Target, a diguanylate cyclase from an unclassified Sphingomonas (possibly a single domain of it): MTIRQPRWAFHAVPSASASGLWECDLATEQLIWSDGVYDLFGLPRGVAIDRAATLAQYVPESRIAMECHRVAAIRDKTGFTVDAQIRVDGAVRWIRIAAHVECIDGAAVRLRGAKYDVTLERSLIAA

Starting nanobody, numbered sequentially along the chain: QVQLVESGGGLVQPGRSLRLSCAASGYTLGFSRMAWYRQAPGKQRELVASITSAGFTHYADSVKGRFTISRDNGKNTVYLQMNSLKPEDTAVYYCNVYYDDYWGQGTQVTVSS

Computed backbone of the complex, before any changes:
């Protein structure tokens, strides 16, 4: 018998198919999304990003958890990974949000990271 | 149930100072960008100042250098220090969670001789 992998490592592949890149300027909170993030949120690619509207797509408990991780990462100048639920056209989608804090001269200035569709991964774990 | 409660308004003479407070319950202010808006009679509500979750501040040109927004996460409270007040600062001031529809009831500031 070979060494068993953890179950979460087994599921990494499905999330890569929907991944996209994102940045947030911490002074302005302006967002930059790759096409994959627009697709994940069900928005036309390249439209102006309305942060209030995209935050409202989060299931409330997921938004609170994401914001808590985000604030801690900014304070500590680290990074975070959190799974969250969003609503897209009435359906719930699990996303994984990964980010690190970019610093210039010791000051946090930007979040940069990726978002993944992990709906299939989450359904297999719950099964 | 989110509640935002503003306080610290009043009637003051031009050139004086006031400090407004906005205390929150049912919401953690440190997670969000927080804002002060004001509305004078017959005018549109306007953004006065905001503070991001990372602590970056922004001000309307009309108040820059005179007003200071700050936050005390331990007290779950956001403040607006208003110095060198002018009659044109007369308005109802509202605390708001910037990306959400959570508003306080407002506090009146009147600057008059």
């Amino acid at each position: 018998m070979t060494i068993r992998q953890p179950r979460w490592a087994f599921h990494a592949v499905p999330s890569a198919s929907a991944s996209g890149l994102w940045e947030c300027d911490l002074a302005t909170e302006q967002l930059i999304w790759s096409d994959g993030v627009y697709d994940l949120f069900g928005l036309p690619r390249g439209v102006a990003i309305d942060r209030a509207a995209t935050l409202a797509q989060y299931v409330p408990e997921s938004r609170i958890a994401m914001e808590c991780h985000r604030v801690a990462a900014i304070r500590d100048k680290t990074g975070f990974t959190v799974d969250a639920q969003i609503r897209v056209d009435g359906a719930v989608r699990w996303i994984r949000i990964a980010a690190h804090v970019e610093c210039i001269d010791g000051a946090a200035v930007r979040l940069r990271g990726a978002k993944y569709d992990v709906t299939l991964e989450r359904s297999l774990i719950a099964a | 149930q989110v509640q935002l409660v503003e306080s610290g308004g009043g009637l003051v003479q031009p050139g004086r100072s006031l400090r407004l407070s906005c205390a929150a319950s049912g919401y953690t202010l440190g997670f969000s960008r927080m804002a002060w808006y004001r509305q004078a009679p017959g005018k549109q509500r306007e953004l006065v100042a905001s503070i991001t979750s990372a602590g970056f501040t922004h001000y309307a040109d009309s108040v820059k250098g005179r007003f200071t927004i700050s936050r005390d996460n331990g007290k779950n409270t956001v403040y607006l220090q208003m110095n060198s007040l002018k009659p044109e600062d007369t308005a109802v001031y509202y605390c708001n969670v910037y990306y959400d529809d959570y508003w306080g009831q407002g506090t009146q500031v009147t600057v008059s001789s």

The site on the target combined a loop (L26, A27, T28), strand residues (E29, A108, V109) and helical surface (R51, A52, L55, R63, E67, C68, R70, V71, I74). The nanobody's CDR1 touched both helix and loop, CDR2 lay mainly along L26 to E29, and CDR3 reached E29 and the helical residues from R51 to R63. All structures, and all gains, losses and neutral effects described here, were computed rather than measured.

The first round made S53H in CDR2, replacing a serine that hydrogen-bonded to the target's R70. Predicted binding was much weaker than for the parent sequence, the best design up to that point. No reliable binding mode emerged, perhaps because an imidazole ring could not fit where the small hydroxyl had met the arginine.

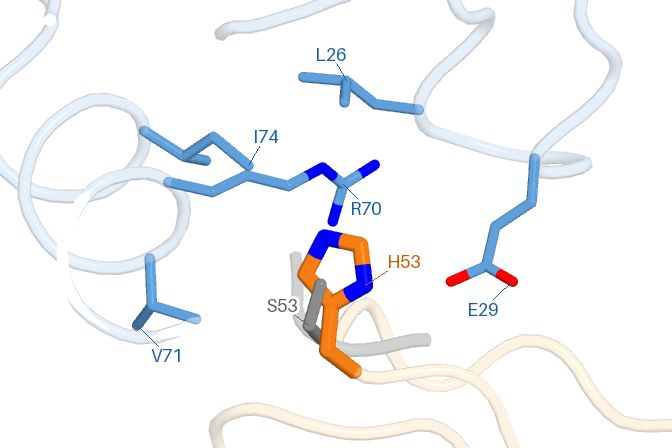
S53H, with the old side chain in gray, the new one in orange, and target residues including E29, R70 and I74 in blue. Each close-up shows one of several predicted models, with close polar atoms joined by dashes; the text follows the consensus of the predictions, so the two can differ.

Next came T52P, at a CDR2 threonine that rested against the target's E29. The substitution was computed to be highly unfavorable, and the complex could not be modelled with confidence. Proline removes both the hydroxyl and the backbone NH, and may have distorted the loop.

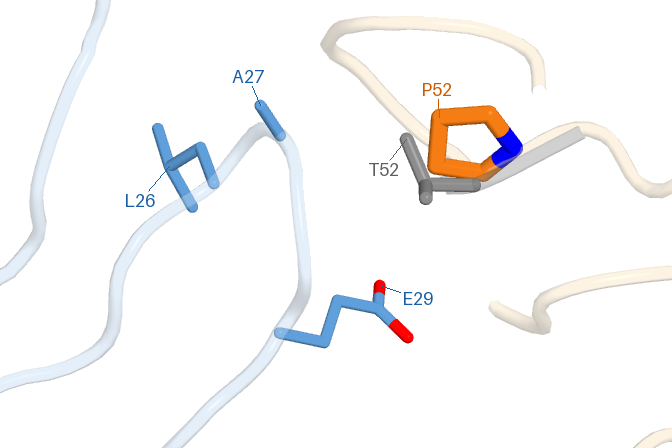
T52P laid onto the parent's pose, near target residues L26, A27 and E29.

F56P replaced the CDR2 ring that covered the target's L26 and A27. By the model, this variant was far less likely to bind, and its placement was uncertain. Proline probably supplied too little surface for this nonpolar patch, besides constraining the backbone.

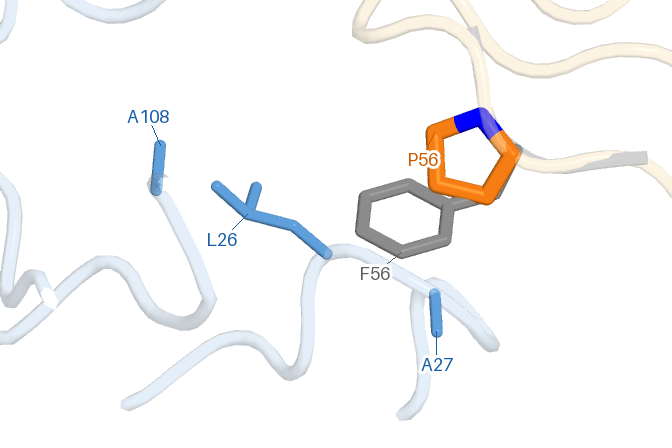
F56P laid onto the parent's pose, near target residues L26, A27 and A108.

T52D put an aspartate in place of the threonine touching the target's E29. Predicted binding was far weaker, with no dependable pose. Repulsion between neighboring carboxylates may have contributed, as may the loss of threonine's shape.

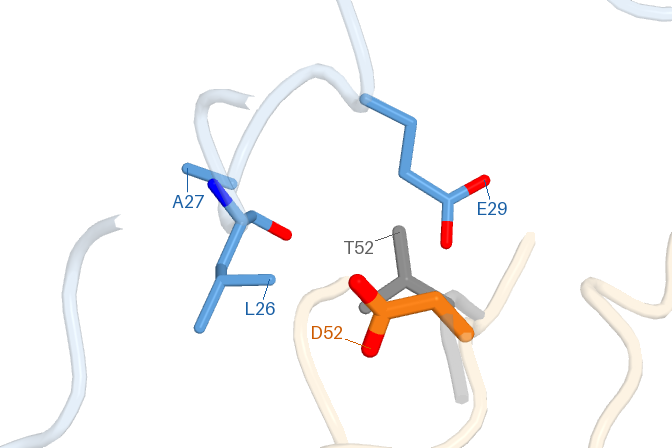
T52D laid onto the parent's pose, beside L26, A27 and E29 of the target.

In CDR3, Y99E replaced a tyrosine that hydrogen-bonded to the target's E29 and lay against E29, R51, A52 and L55. The substitution was computed to be unfavorable. The glutamate kept contact with A52 and L55 and formed a salt bridge with R51, but brought its charge close to E29. Elsewhere in the binder, R33 exchanged packing against E29 for a salt bridge, S53 gained a hydrogen bond to E29, and F56 reached the target's V109. These additions apparently did not repay the loss of the tyrosine and the meeting of like charges.

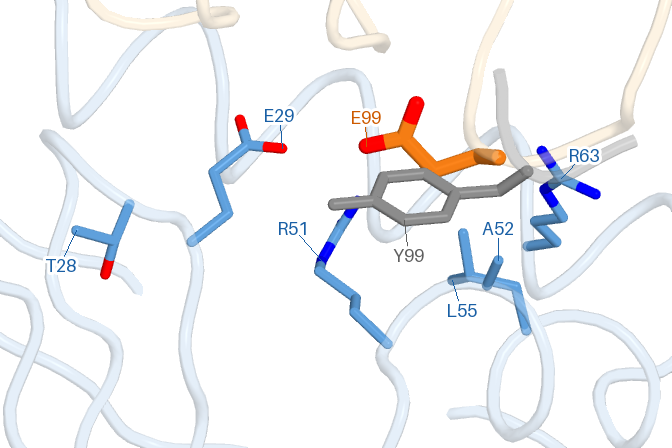
Y99E among target residues E29, R51, A52 and L55.

T52V exchanged the threonine beside the target's E29 for a side chain of nearly identical shape. The model judged the variant much less likely to bind and found no convincing arrangement for it. Since valine has a methyl where threonine has a hydroxyl, that polar group probably mattered, although the parent showed no hydrogen bond from it to the target.

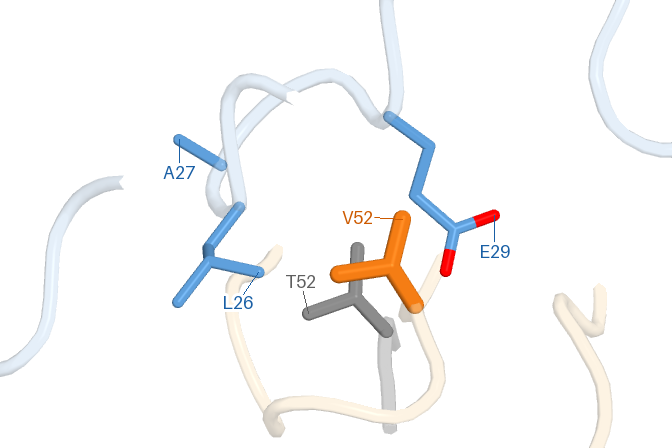
T52V with the target's L26, A27 and E29.

A54M lengthened a CDR2 alanine that touched the target's L26. Predicted binding became much weaker, and no trustworthy complex was obtained. Methionine suits a leucine neighbor chemically, so lack of room was the likelier difficulty.

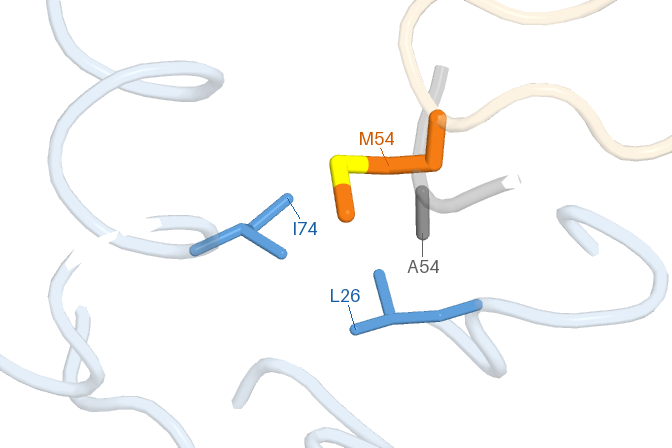
A54M near target residues L26 and I74.

With F56I, the ring over the target's L26 and A27 gave way to a branched aliphatic group. This was computed to be strongly unfavorable and left the pose unresolved. Hydrophobicity alone seemed insufficient, suggesting a need for the reach or flat face of a ring.

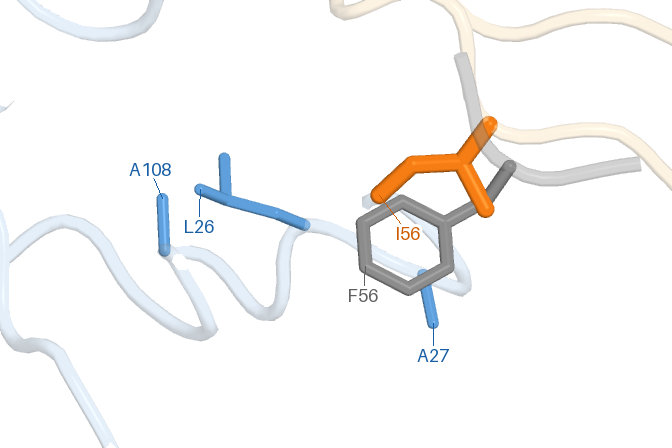
F56I beside the target's L26, A27 and A108.

T52Y introduced a phenol where threonine had contacted the target's E29. The variant was far less likely to bind, by the model, which could not place it reliably. A hydroxyl carried on so large a side chain was presumably no substitute for one held near the backbone.

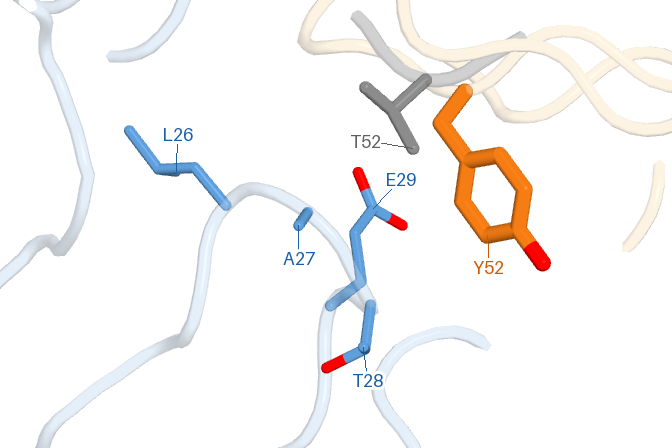
T52Y alongside target residues L26 to E29.

In CDR1, F31L altered the residue lying against the target's helical E67, C68 and V71. Predicted binding was stronger. Leucine kept all three contacts, and the binder's A54 now also touched the target's I74. The smaller, still nonpolar side chain may have let the nanobody settle more comfortably against the helix. The F31L variant became the parent sequence.

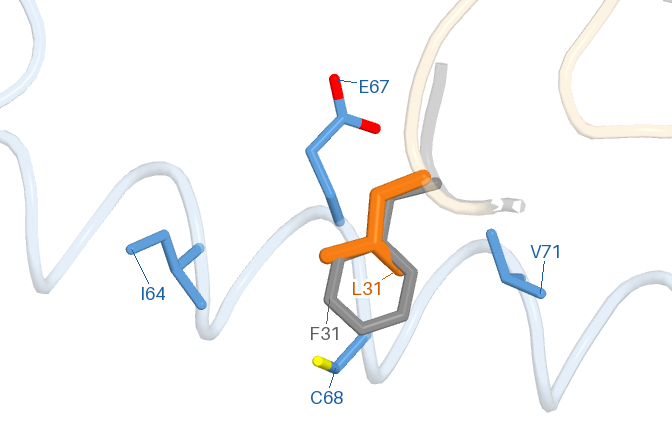
F31L against target residues I64, E67, C68 and V71.

H58G removed a CDR2 histidine that had hydrogen-bonded to the target's A27 backbone in the starting design but made no persistent target contact in the model of this parent. The substitution was computed to be unfavorable. Glycine made no lasting contact either, so the contacts did not explain the result; added backbone flexibility was one possibility.

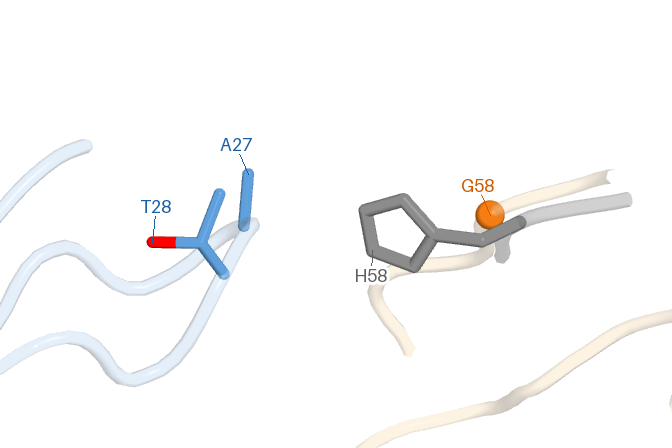
H58G near the target's A27 and T28.

F56I was then tested on the L31 parent, again replacing the ring on the target's L26 and A27. Predicted binding was much weaker and the binding mode uncertain. Leucine at binder position 31 evidently did not relax the apparent need for an aromatic group here.

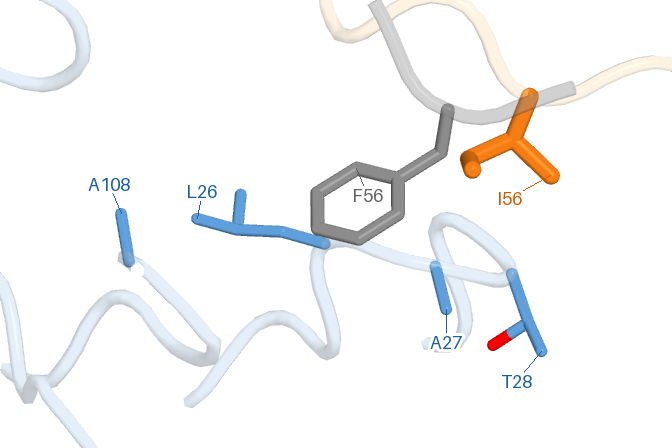
F56I with target residues L26, A27, T28 and A108.

Y99I replaced the tyrosine that hydrogen-bonded to the target's E29 and also contacted its R51, A52 and L55. By the model, binding became far less likely, with no credible pose. Isoleucine cannot donate a side-chain hydrogen bond and was probably too short to span these residues.

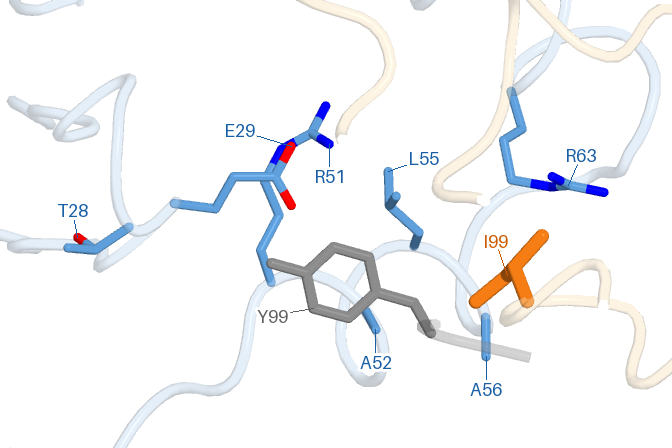
Y99I among the target's E29, R51, A52 and L55.

F56Y added a hydroxyl to the ring covering the target's L26 and A27. The substitution was computed to be favorable. Tyrosine preserved both contacts and gained a hydrogen bond to the backbone of the target's A108, while the binder's A54 lost touch with I74. The benefit probably came from adding a polar anchor without surrendering aromatic packing. The parent sequence now carried both F31L and F56Y.

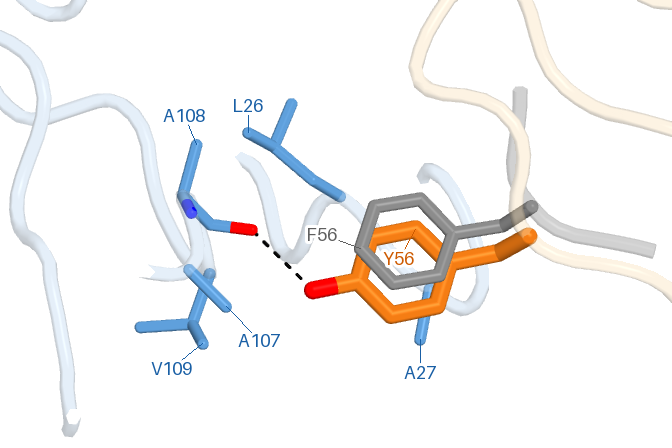
F56Y with target residues L26, A27, A108 and V109.

On this parent, Y99I again removed the tyrosine that bridged the target's E29, R51, A52 and L55. Predicted binding was far weaker, and the nanobody could not be positioned with confidence. The extra hydrogen bond in CDR2 apparently could not compensate for this loss in CDR3.

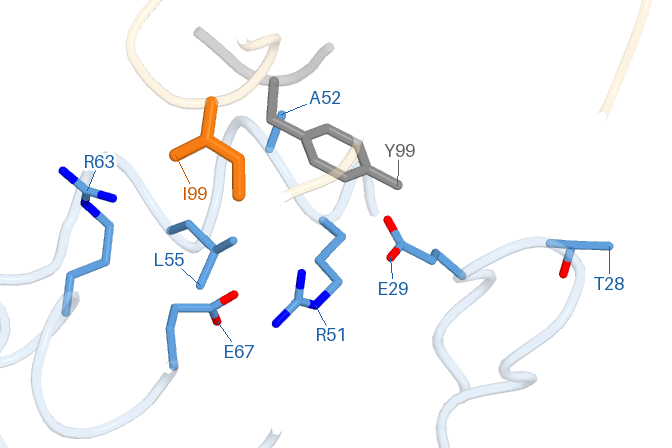
Y99I near E29, R51, L55 and R63 of the target.

L31A shortened the leucine in contact with the target's E67, C68 and V71. The model rated the variant much less likely to bind and gave no reliable complex. Although leucine had improved on phenylalanine, a lone methyl group probably left too much of the helical patch uncovered.

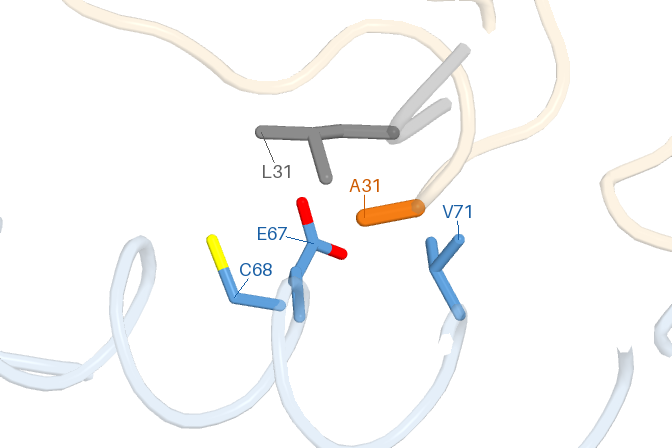
L31A facing target residues E67, C68 and V71.

T52A trimmed the threonine next to the target's E29. This was computed to be very unfavorable, with no well-defined pose. Larger, smaller, acidic and similarly shaped replacements had now all fared poorly, suggesting that threonine's compact branch and hydroxyl were needed together, perhaps to organize CDR2.

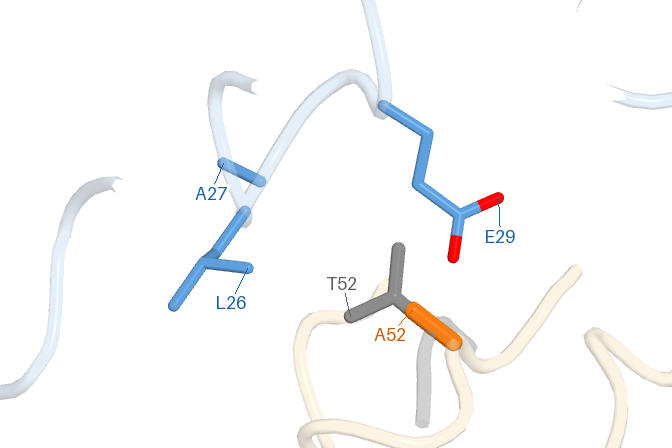
T52A beside target residues L26, A27 and E29.

H58D replaced the histidine, which in this parent hydrogen-bonded to the target's A27 backbone. Predicted binding was essentially unchanged, and the parent sequence was retained. Aspartate made no consistent target contact, but the binder's T52 gained a hydrogen bond to the backbone of the target's L26, possibly offsetting the loss. Together with the glycine result, this hinted that having a side chain here mattered more than the particular bond.

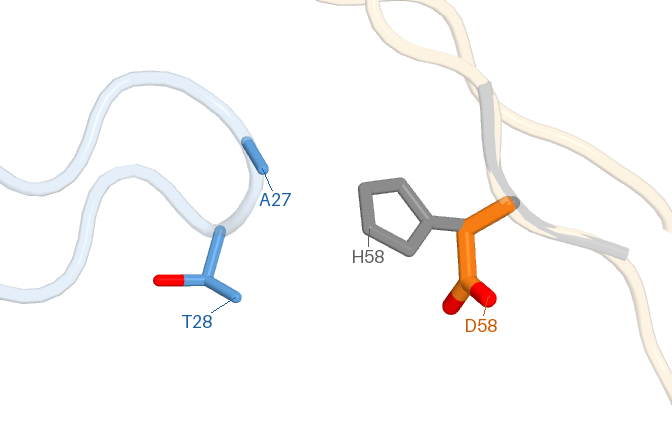
H58D near target residues A27 and T28.

L31K placed a lysine where leucine met the target's E67, C68 and V71. Binding was much less likely, by the model, and no secure pose was found. Although E67 offered a possible charge partner, the position seemed to require nonpolar bulk against C68 and V71.

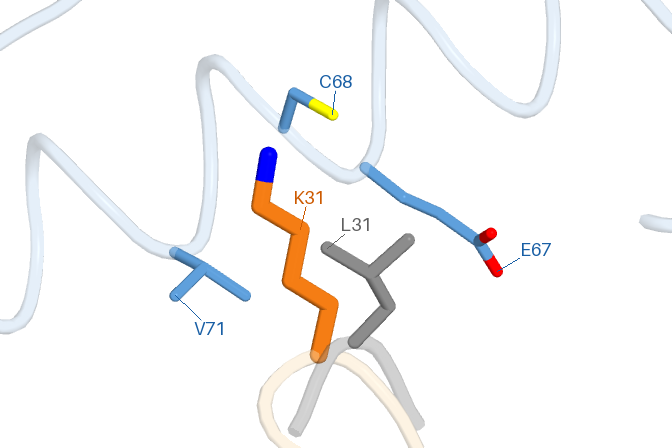
L31K laid onto the parent's pose, with the target's E67, C68 and V71.

The best design overall carried F31L and F56Y. Its predicted binding was much stronger than that of the starting nanobody, and its interface was modelled with confidence.

Final sequence: QVQLVESGGGLVQPGRSLRLSCAASGYTLGLSRMAWYRQAPGKQRELVASITSAGYTHYADSVKGRFTISRDNGKNTVYLQMNSLKPEDTAVYYCNVYYDDYWGQGTQVTVSS

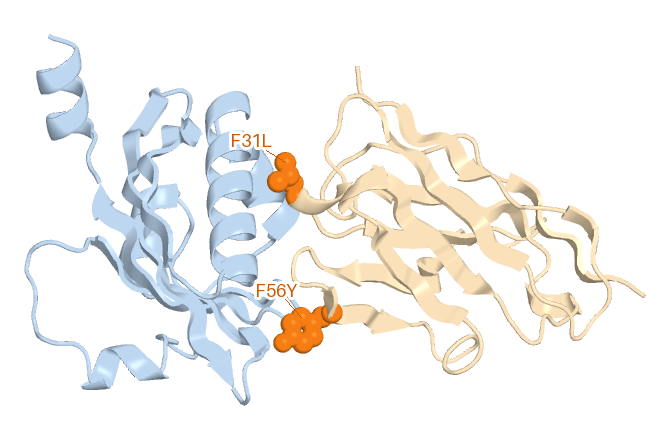
The whole final complex, with the target in pale blue, the binder in pale orange and the side chains that differ from the start as orange spheres.

For this target, the predictions favored three well-fitted side chains on the binder. Position 31 needed nonpolar bulk against the target's E67, C68 and V71, with leucine preferred to phenylalanine, and alanine and lysine to be avoided. Position 56 needed an aromatic ring over L26 and A27, preferably tyrosine, which also bonded to the A108 backbone. Position 99 favored tyrosine, spanning R51, A52 and L55 while hydrogen-bonding to E29.

Between these anchors, the predictions favored keeping the binder's small T52, S53 and A54, although the latter two were each tested against only one larger residue. Binder position 58 accepted histidine or aspartate but fared worse with glycine. The binder's R33, bonded to the target's T28 backbone, and its D100, paired with the target's R63, remained in the interface but were never varied. The main things to avoid, by the model, were added bulk at positions 52 to 54, proline at 52 or 56, isoleucine in place of the aromatic anchors, and negative charge close to the target's E29.